# Substitutions in a minibinder against a DUF2383 domain-containing protein

The target was a DUF2383 domain-containing protein from Paracoccaceae.

Target sequence: MEPNPLHPTLDADPSPTEALSELHTRLLDTVAGFDKALEKAEPDFARIVRAFLDLHRDHANATGDMLARAGHDPGRDGSVFGTVNRGLVEVRSWFDRIDIEQMDALVQAEKHLLEAFDIAIASIADDQRKAALGAMRDAQIALMDQHCPPS

Starting binder sequence: SRRAQMLYTAQNILNFVDLARRKMEKTPPKKLVKIIKRFLELVKLFLQDEEYSKRFDAEAEALEKAPDKDVYAAVAKILDDVESIMEKVKQ

All structures and binding outcomes reported here were computed, not measured.

Trial 1. The p.Ile13Lys substitution replaced a helix 1 residue that grazed target Val84 and Leu88. Predicted binding was sharply down, and the starting design remained the incumbent. The variant could not be placed reliably, possibly because a charge was poorly tolerated beside these hydrophobic residues.

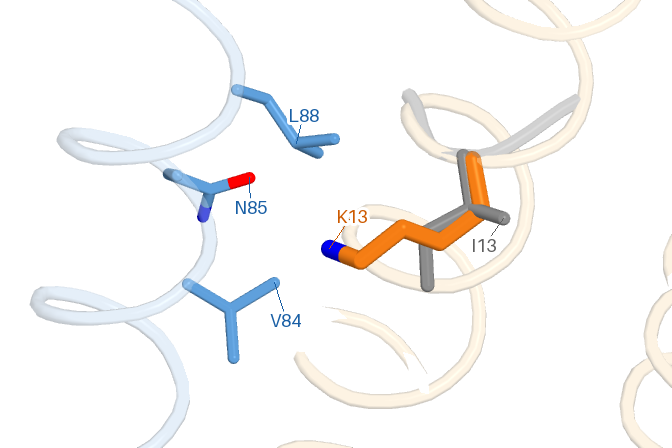
Binder p.Ile13Lys near Val84, Asn85 and Leu88, with the old side chain gray, the new one orange and target residues blue. Only one of the repeated predictions is pictured each time, with dashes for its possible hydrogen bonds; the description keeps to bonds found in a majority of the models.

Trial 2. In helix 2, p.Lys31Tyr replaced a lysine that hydrogen-bonded to the backbone of target Trp94 and Phe95 and lay against Phe95. Relative to the incumbent, predicted affinity was greatly lowered. No dependable binding arrangement emerged; the rigid ring may have been unable to reproduce the flexible lysine's bonds.

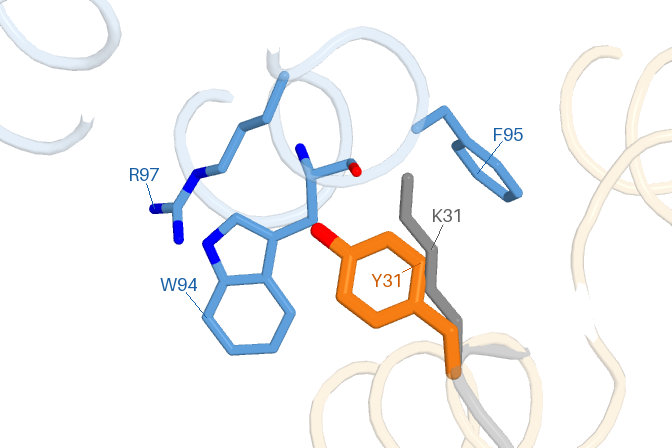
Binder p.Lys31Tyr near target Trp94, Phe95 and Arg97.

Trial 3. The p.Asn15Lys substitution altered a helix 1 position with no persistent target contact. The change was predicted to be neutral for binding and was not kept. Lysine also found no steady partner, which probably explained the tolerance.

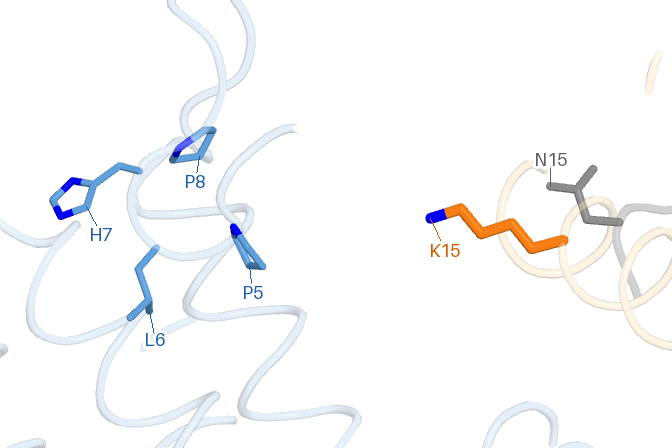
Binder p.Asn15Lys near target Pro5, Leu6, His7 and Pro8.

Trial 4. The pair p.Gln5His + p.Leu19Ile altered helix 1, where Gln5 touched target Phe81 and Leu19 touched target Arg92 and Phe95. Predicted binding was flat, and the incumbent stayed. His5 added target His72, while Ile19 lost Phe95 and binder Lys31 lost its bond to the Phe95 backbone. These effects may have been small or offsetting.

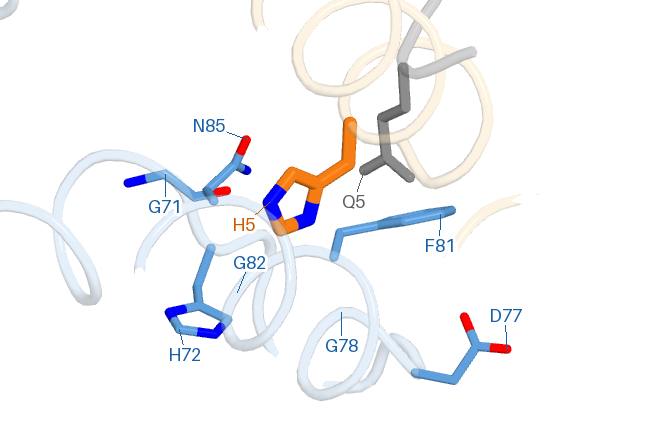
Binder p.Gln5His near target His72, Phe81 and Asn85.

Trial 5. In p.Lys23Tyr, the original helix 1 lysine lay against target Phe95 and formed a salt bridge with Asp96. Modelled affinity was neither raised nor lowered, and the substitution was dropped. Tyrosine retained the Phe95 contact, and as the binder shifted, its Lys31 took over the salt bridge, perhaps compensating.

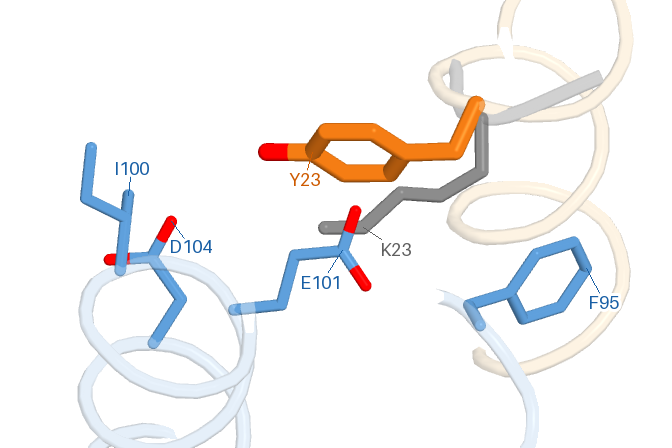
Binder p.Lys23Tyr near target Phe95, Ile100 and Glu101.

Trial 6. The p.Leu19Ile substitution was tested alone, again replacing the leucine against target Arg92 and Phe95. It was neutral for predicted binding and was not retained. Isoleucine touched only Arg92, suggesting that the Phe95 contact was dispensable here.

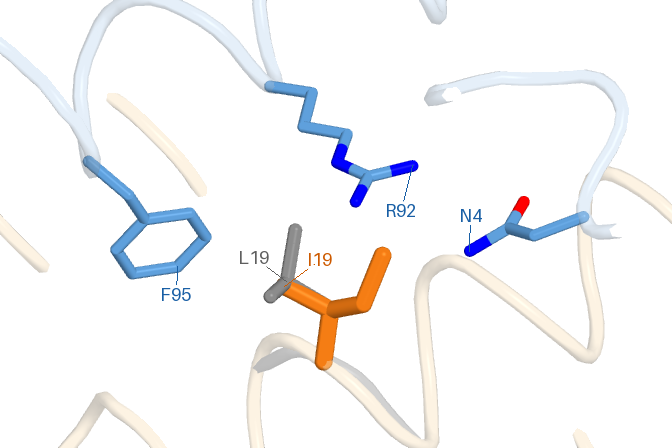
Binder p.Leu19Ile near target Asn4, Arg92 and Phe95.

Trial 7. The pair p.Arg2Tyr + p.Phe16Val changed helix 1, where Arg2 brushed target Phe81 and Phe16 rested on target Leu88, Val91, Arg92 and Phe95. Predicted binding was sharply up, and the variant became the incumbent. Tyr2 packed against target Pro3, Asn4 and Phe81 and hydrogen-bonded to the Pro3 backbone, while Val16 kept Leu88 and Arg92. The binder shifted, its Ser1 bonding to target Asp11 and its Met6 reaching target Pro5. Engagement of the target's N-terminal loop plausibly helped, but the two substitutions' contributions were not separated.

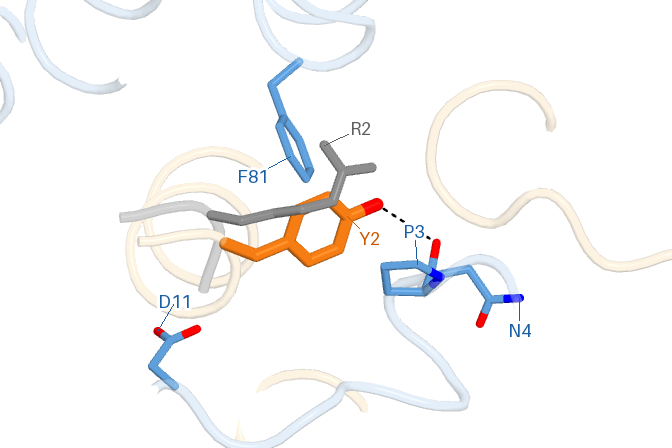
Binder p.Arg2Tyr near target Pro3, Asn4, Asp11 and Phe81.

Trial 8. The p.Leu19His substitution revisited the leucine against target Arg92 and Phe95. Relative to the new incumbent, predicted affinity was greatly lowered. Histidine kept both contacts and hydrogen-bonded to target Arg92 and Asp96, but the binder moved and lost its N-terminal hydrogen bonds, from Ser1 to target Asp11 and from Tyr2 to target Pro3. The polar ring may have favored a position incompatible with them.

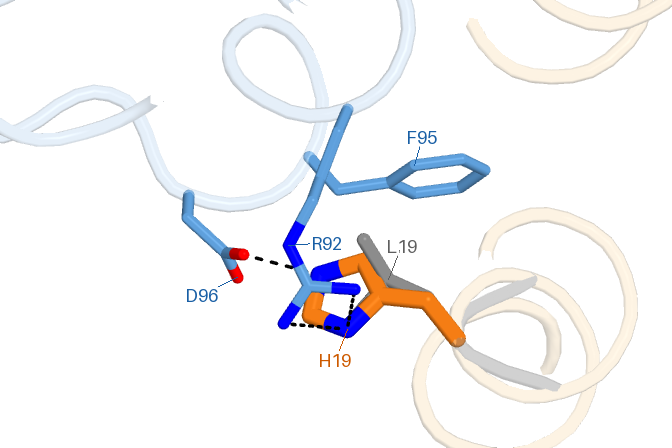
Binder p.Leu19His near target Arg92, Phe95 and Asp96.

Trial 9. In helix 1, p.Tyr8Gln removed a ring that lay on target Ala109 and His112. The change was predicted to hurt binding severely. Glutamine made no lasting contact, the binder shifted, and both N-terminal bonds disappeared. The broad aromatic face had probably steadied this end of the helix.

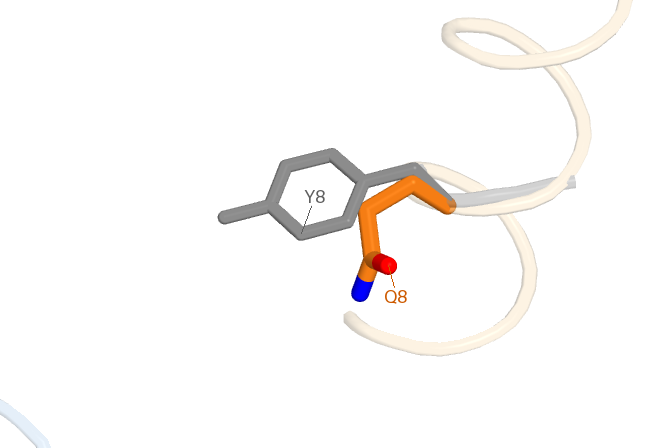
Close-up of binder p.Tyr8Gln.

Trial 10. The pair p.Leu19Tyr + p.Arg38Leu replaced the leucine on target Arg92 and Phe95 and a helix 2 arginine on target Trp94. Computed binding was far down. Tyr19 retained both partners, Leu38 touched target Val91 instead of Trp94, and the N-terminal bonds were lost. A ring at position 19 may again have fitted poorly, although neither substitution was isolated.

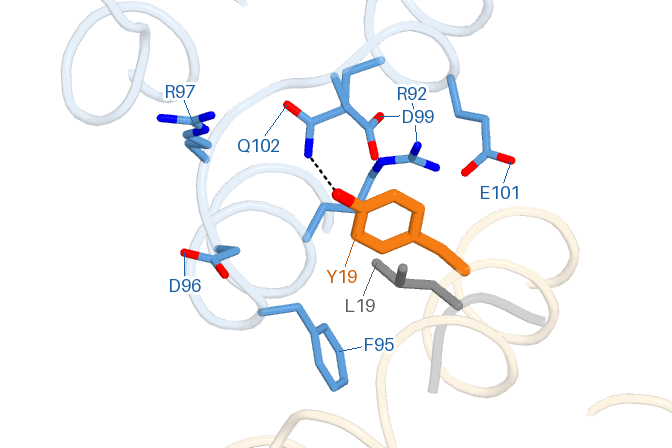
Binder p.Leu19Tyr near target Arg92, Phe95 and Asp96.

Trial 11. The p.Asn15Asp substitution altered a residue that now grazed target Arg92. Predicted affinity was lowered substantially. Aspartate formed no salt bridge with that arginine, and the binder shifted and lost its N-terminal bonds. The local contacts did not explain so large an effect.

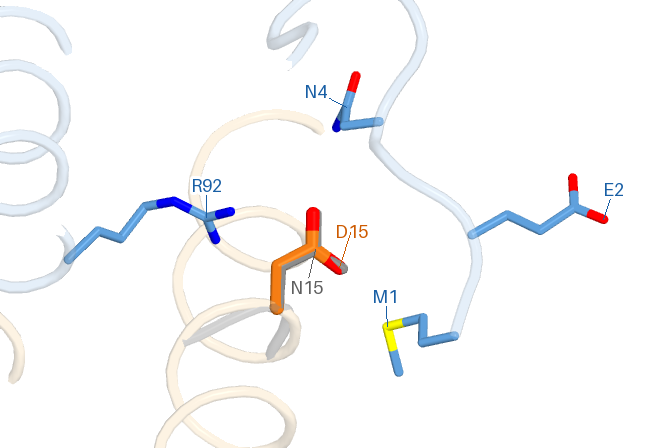
Binder p.Asn15Asp near target Met1, Glu2, Asn4 and Arg92.

Trial 12. The p.Tyr2Leu substitution replaced the tyrosine that bonded to target Pro3 and packed against Pro3, Asn4 and Phe81. It hurt modelled binding greatly. Leucine reached only Phe81, and in the shifted complex binder Ser1 and Met6 lost their contacts with target Asp11 and Pro5, respectively. Hydrophobicity alone appeared insufficient without tyrosine's reach and hydroxyl group.

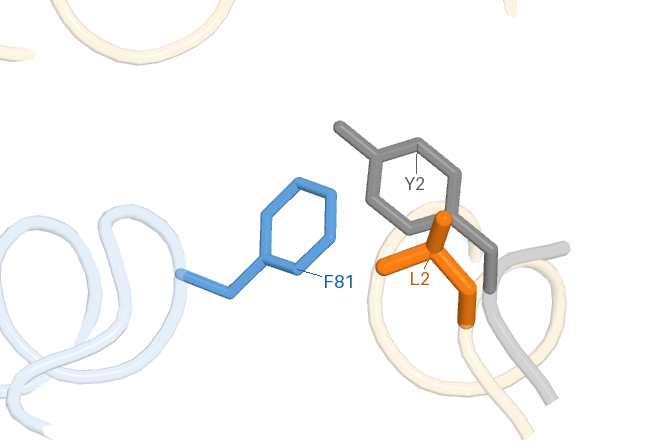
Binder p.Tyr2Leu near target Phe81.

Trial 13. In helix 1, p.Met6Leu replaced a methionine that touched target Pro5, Pro8 and Phe81. Predicted binding was steeply down. Leucine kept only Phe81, the binder moved, and the N-terminal bonds were lost. The longer, unbranched methionine was probably better able to reach the prolines.

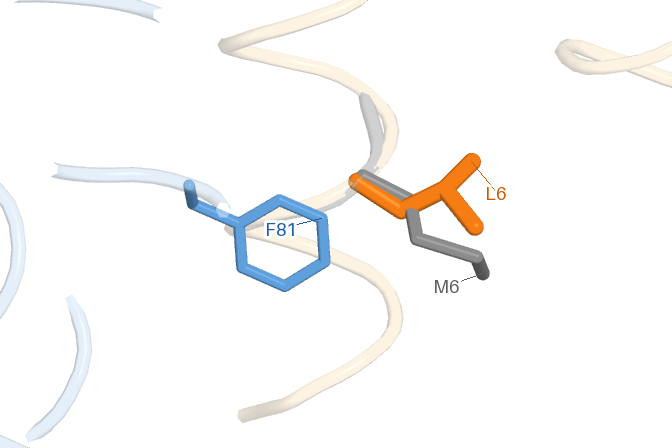
Binder p.Met6Leu near target Phe81.

Trial 14. The pair p.Ala4Ile + p.Leu32Phe enlarged a helix 1 residue that skimmed target Arg26, His112 and Glu115, and a helix 2 residue on target Phe95. Expected affinity was lowered by a wide margin. Ile4 had no steady contact, Phe32 stayed on Phe95, and the shifted binder lost its N-terminal bonds. Added bulk at either site could have been responsible.

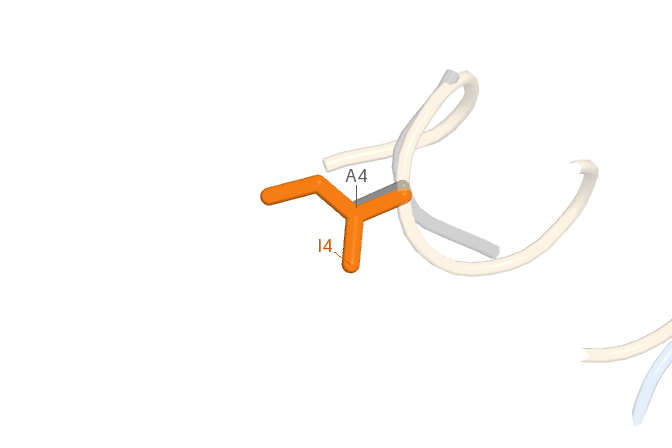
Close-up of binder p.Ala4Ile.

Trial 15. The p.Val16Asn substitution replaced the valine against target Leu88 and Arg92. The change strongly hurt predicted binding. Asparagine touched only Leu88, and the binder shifted and lost its N-terminal bonds. A polar amide probably suited this greasy surface less than valine or the original phenylalanine.

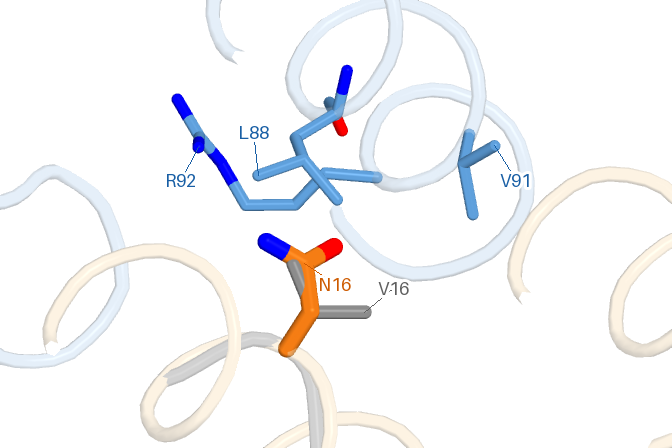
Binder p.Val16Asn near target Leu88, Val91 and Arg92.

Trial 16. The p.Arg38Glu substitution reversed the charge of the helix 2 residue on target Trp94. Predicted binding was up, and this variant succeeded the trial 7 design as the incumbent. Glutamate kept the Trp94 contact and added none, so contacts did not account for the gain. Arg38 had paired with target Glu90 in several shifted variants with weaker predicted binding, and removing that option may have helped.

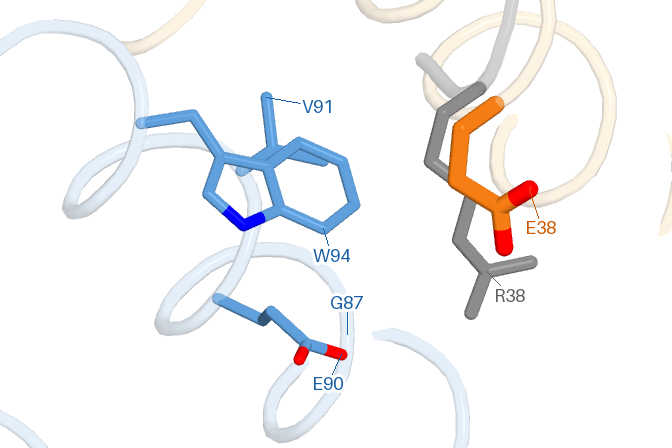
Binder p.Arg38Glu near target Glu90, Val91 and Trp94.

Trial 17. The p.Gln5Asn substitution shortened a residue that now hydrogen-bonded to target Glu22 and touched Phe81 and His112. Predicted affinity was raised, and the variant became the incumbent. Asparagine kept the Glu22 bond and Phe81 contact and formed a hydrogen bond to His112, while binder Tyr8 gained contact with target Asn85. The shorter amide apparently fitted better between the two polar partners.

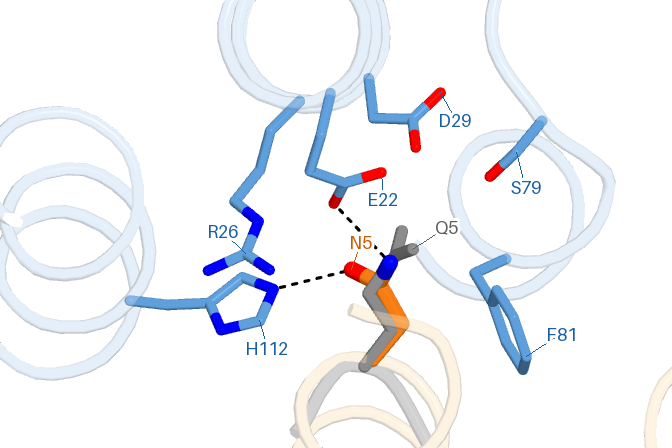
Binder p.Gln5Asn near target Glu22, Phe81 and His112.

The best design carried p.Arg2Tyr + p.Gln5Asn + p.Phe16Val + p.Arg38Glu. Its interface was modelled with confidence, and its predicted binding far exceeded that of the starting design.

Final binder sequence: SYRANMLYTAQNILNVVDLARRKMEKTPPKKLVKIIKEFLELVKLFLQDEEYSKRFDAEAEALEKAPDKDVYAAVAKILDDVESIMEKVKQ

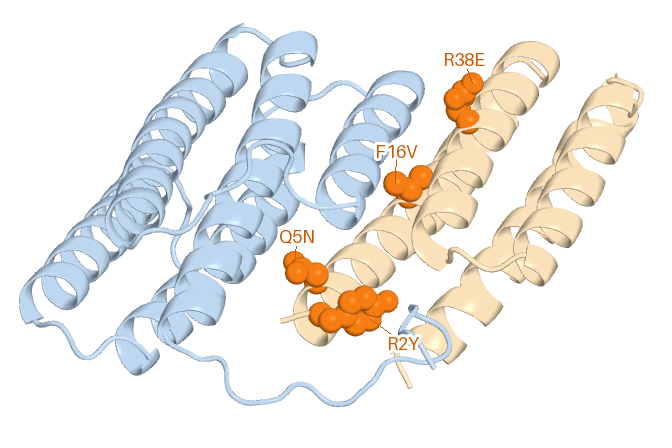
The final complex, with the target pale blue, the binder pale orange and the side chains that differ from the start as orange spheres.

The predictions favored a binder that covered the target's hydrophobic helical face, from Phe81 through Val84 and Leu88 to Trp94 and Phe95, while also holding its N-terminal loop. At the loop end, they favored tyrosine at binder position 2 and methionine at 6, both reaching from Phe81 to the loop's prolines. Nearby, they favored a short amide at 5 bridging target Glu22 and His112, and an aromatic ring at 8 on target Ala109 and His112. Along the face, compact aliphatic residues suited binder positions 13, 16 and 19, and glutamate was preferred to arginine at 38. Binder Thr9 and Asn12 hydrogen-bonded to target Asn85, and binder Ile35, Phe39, Leu42, Leu45 and Phe46 supplied hydrophobic packing, although none of these was varied.

The predictions disfavored leucine at binder position 2 or 6, glutamine at 8, lysine at 13, aspartate at 15, asparagine at 16, histidine at 19 and, in the starting design, tyrosine at 31. New hydrogen bonds or salt bridges did not ensure better predicted binding when the binder shifted and loosened its hold on the target's N-terminal loop.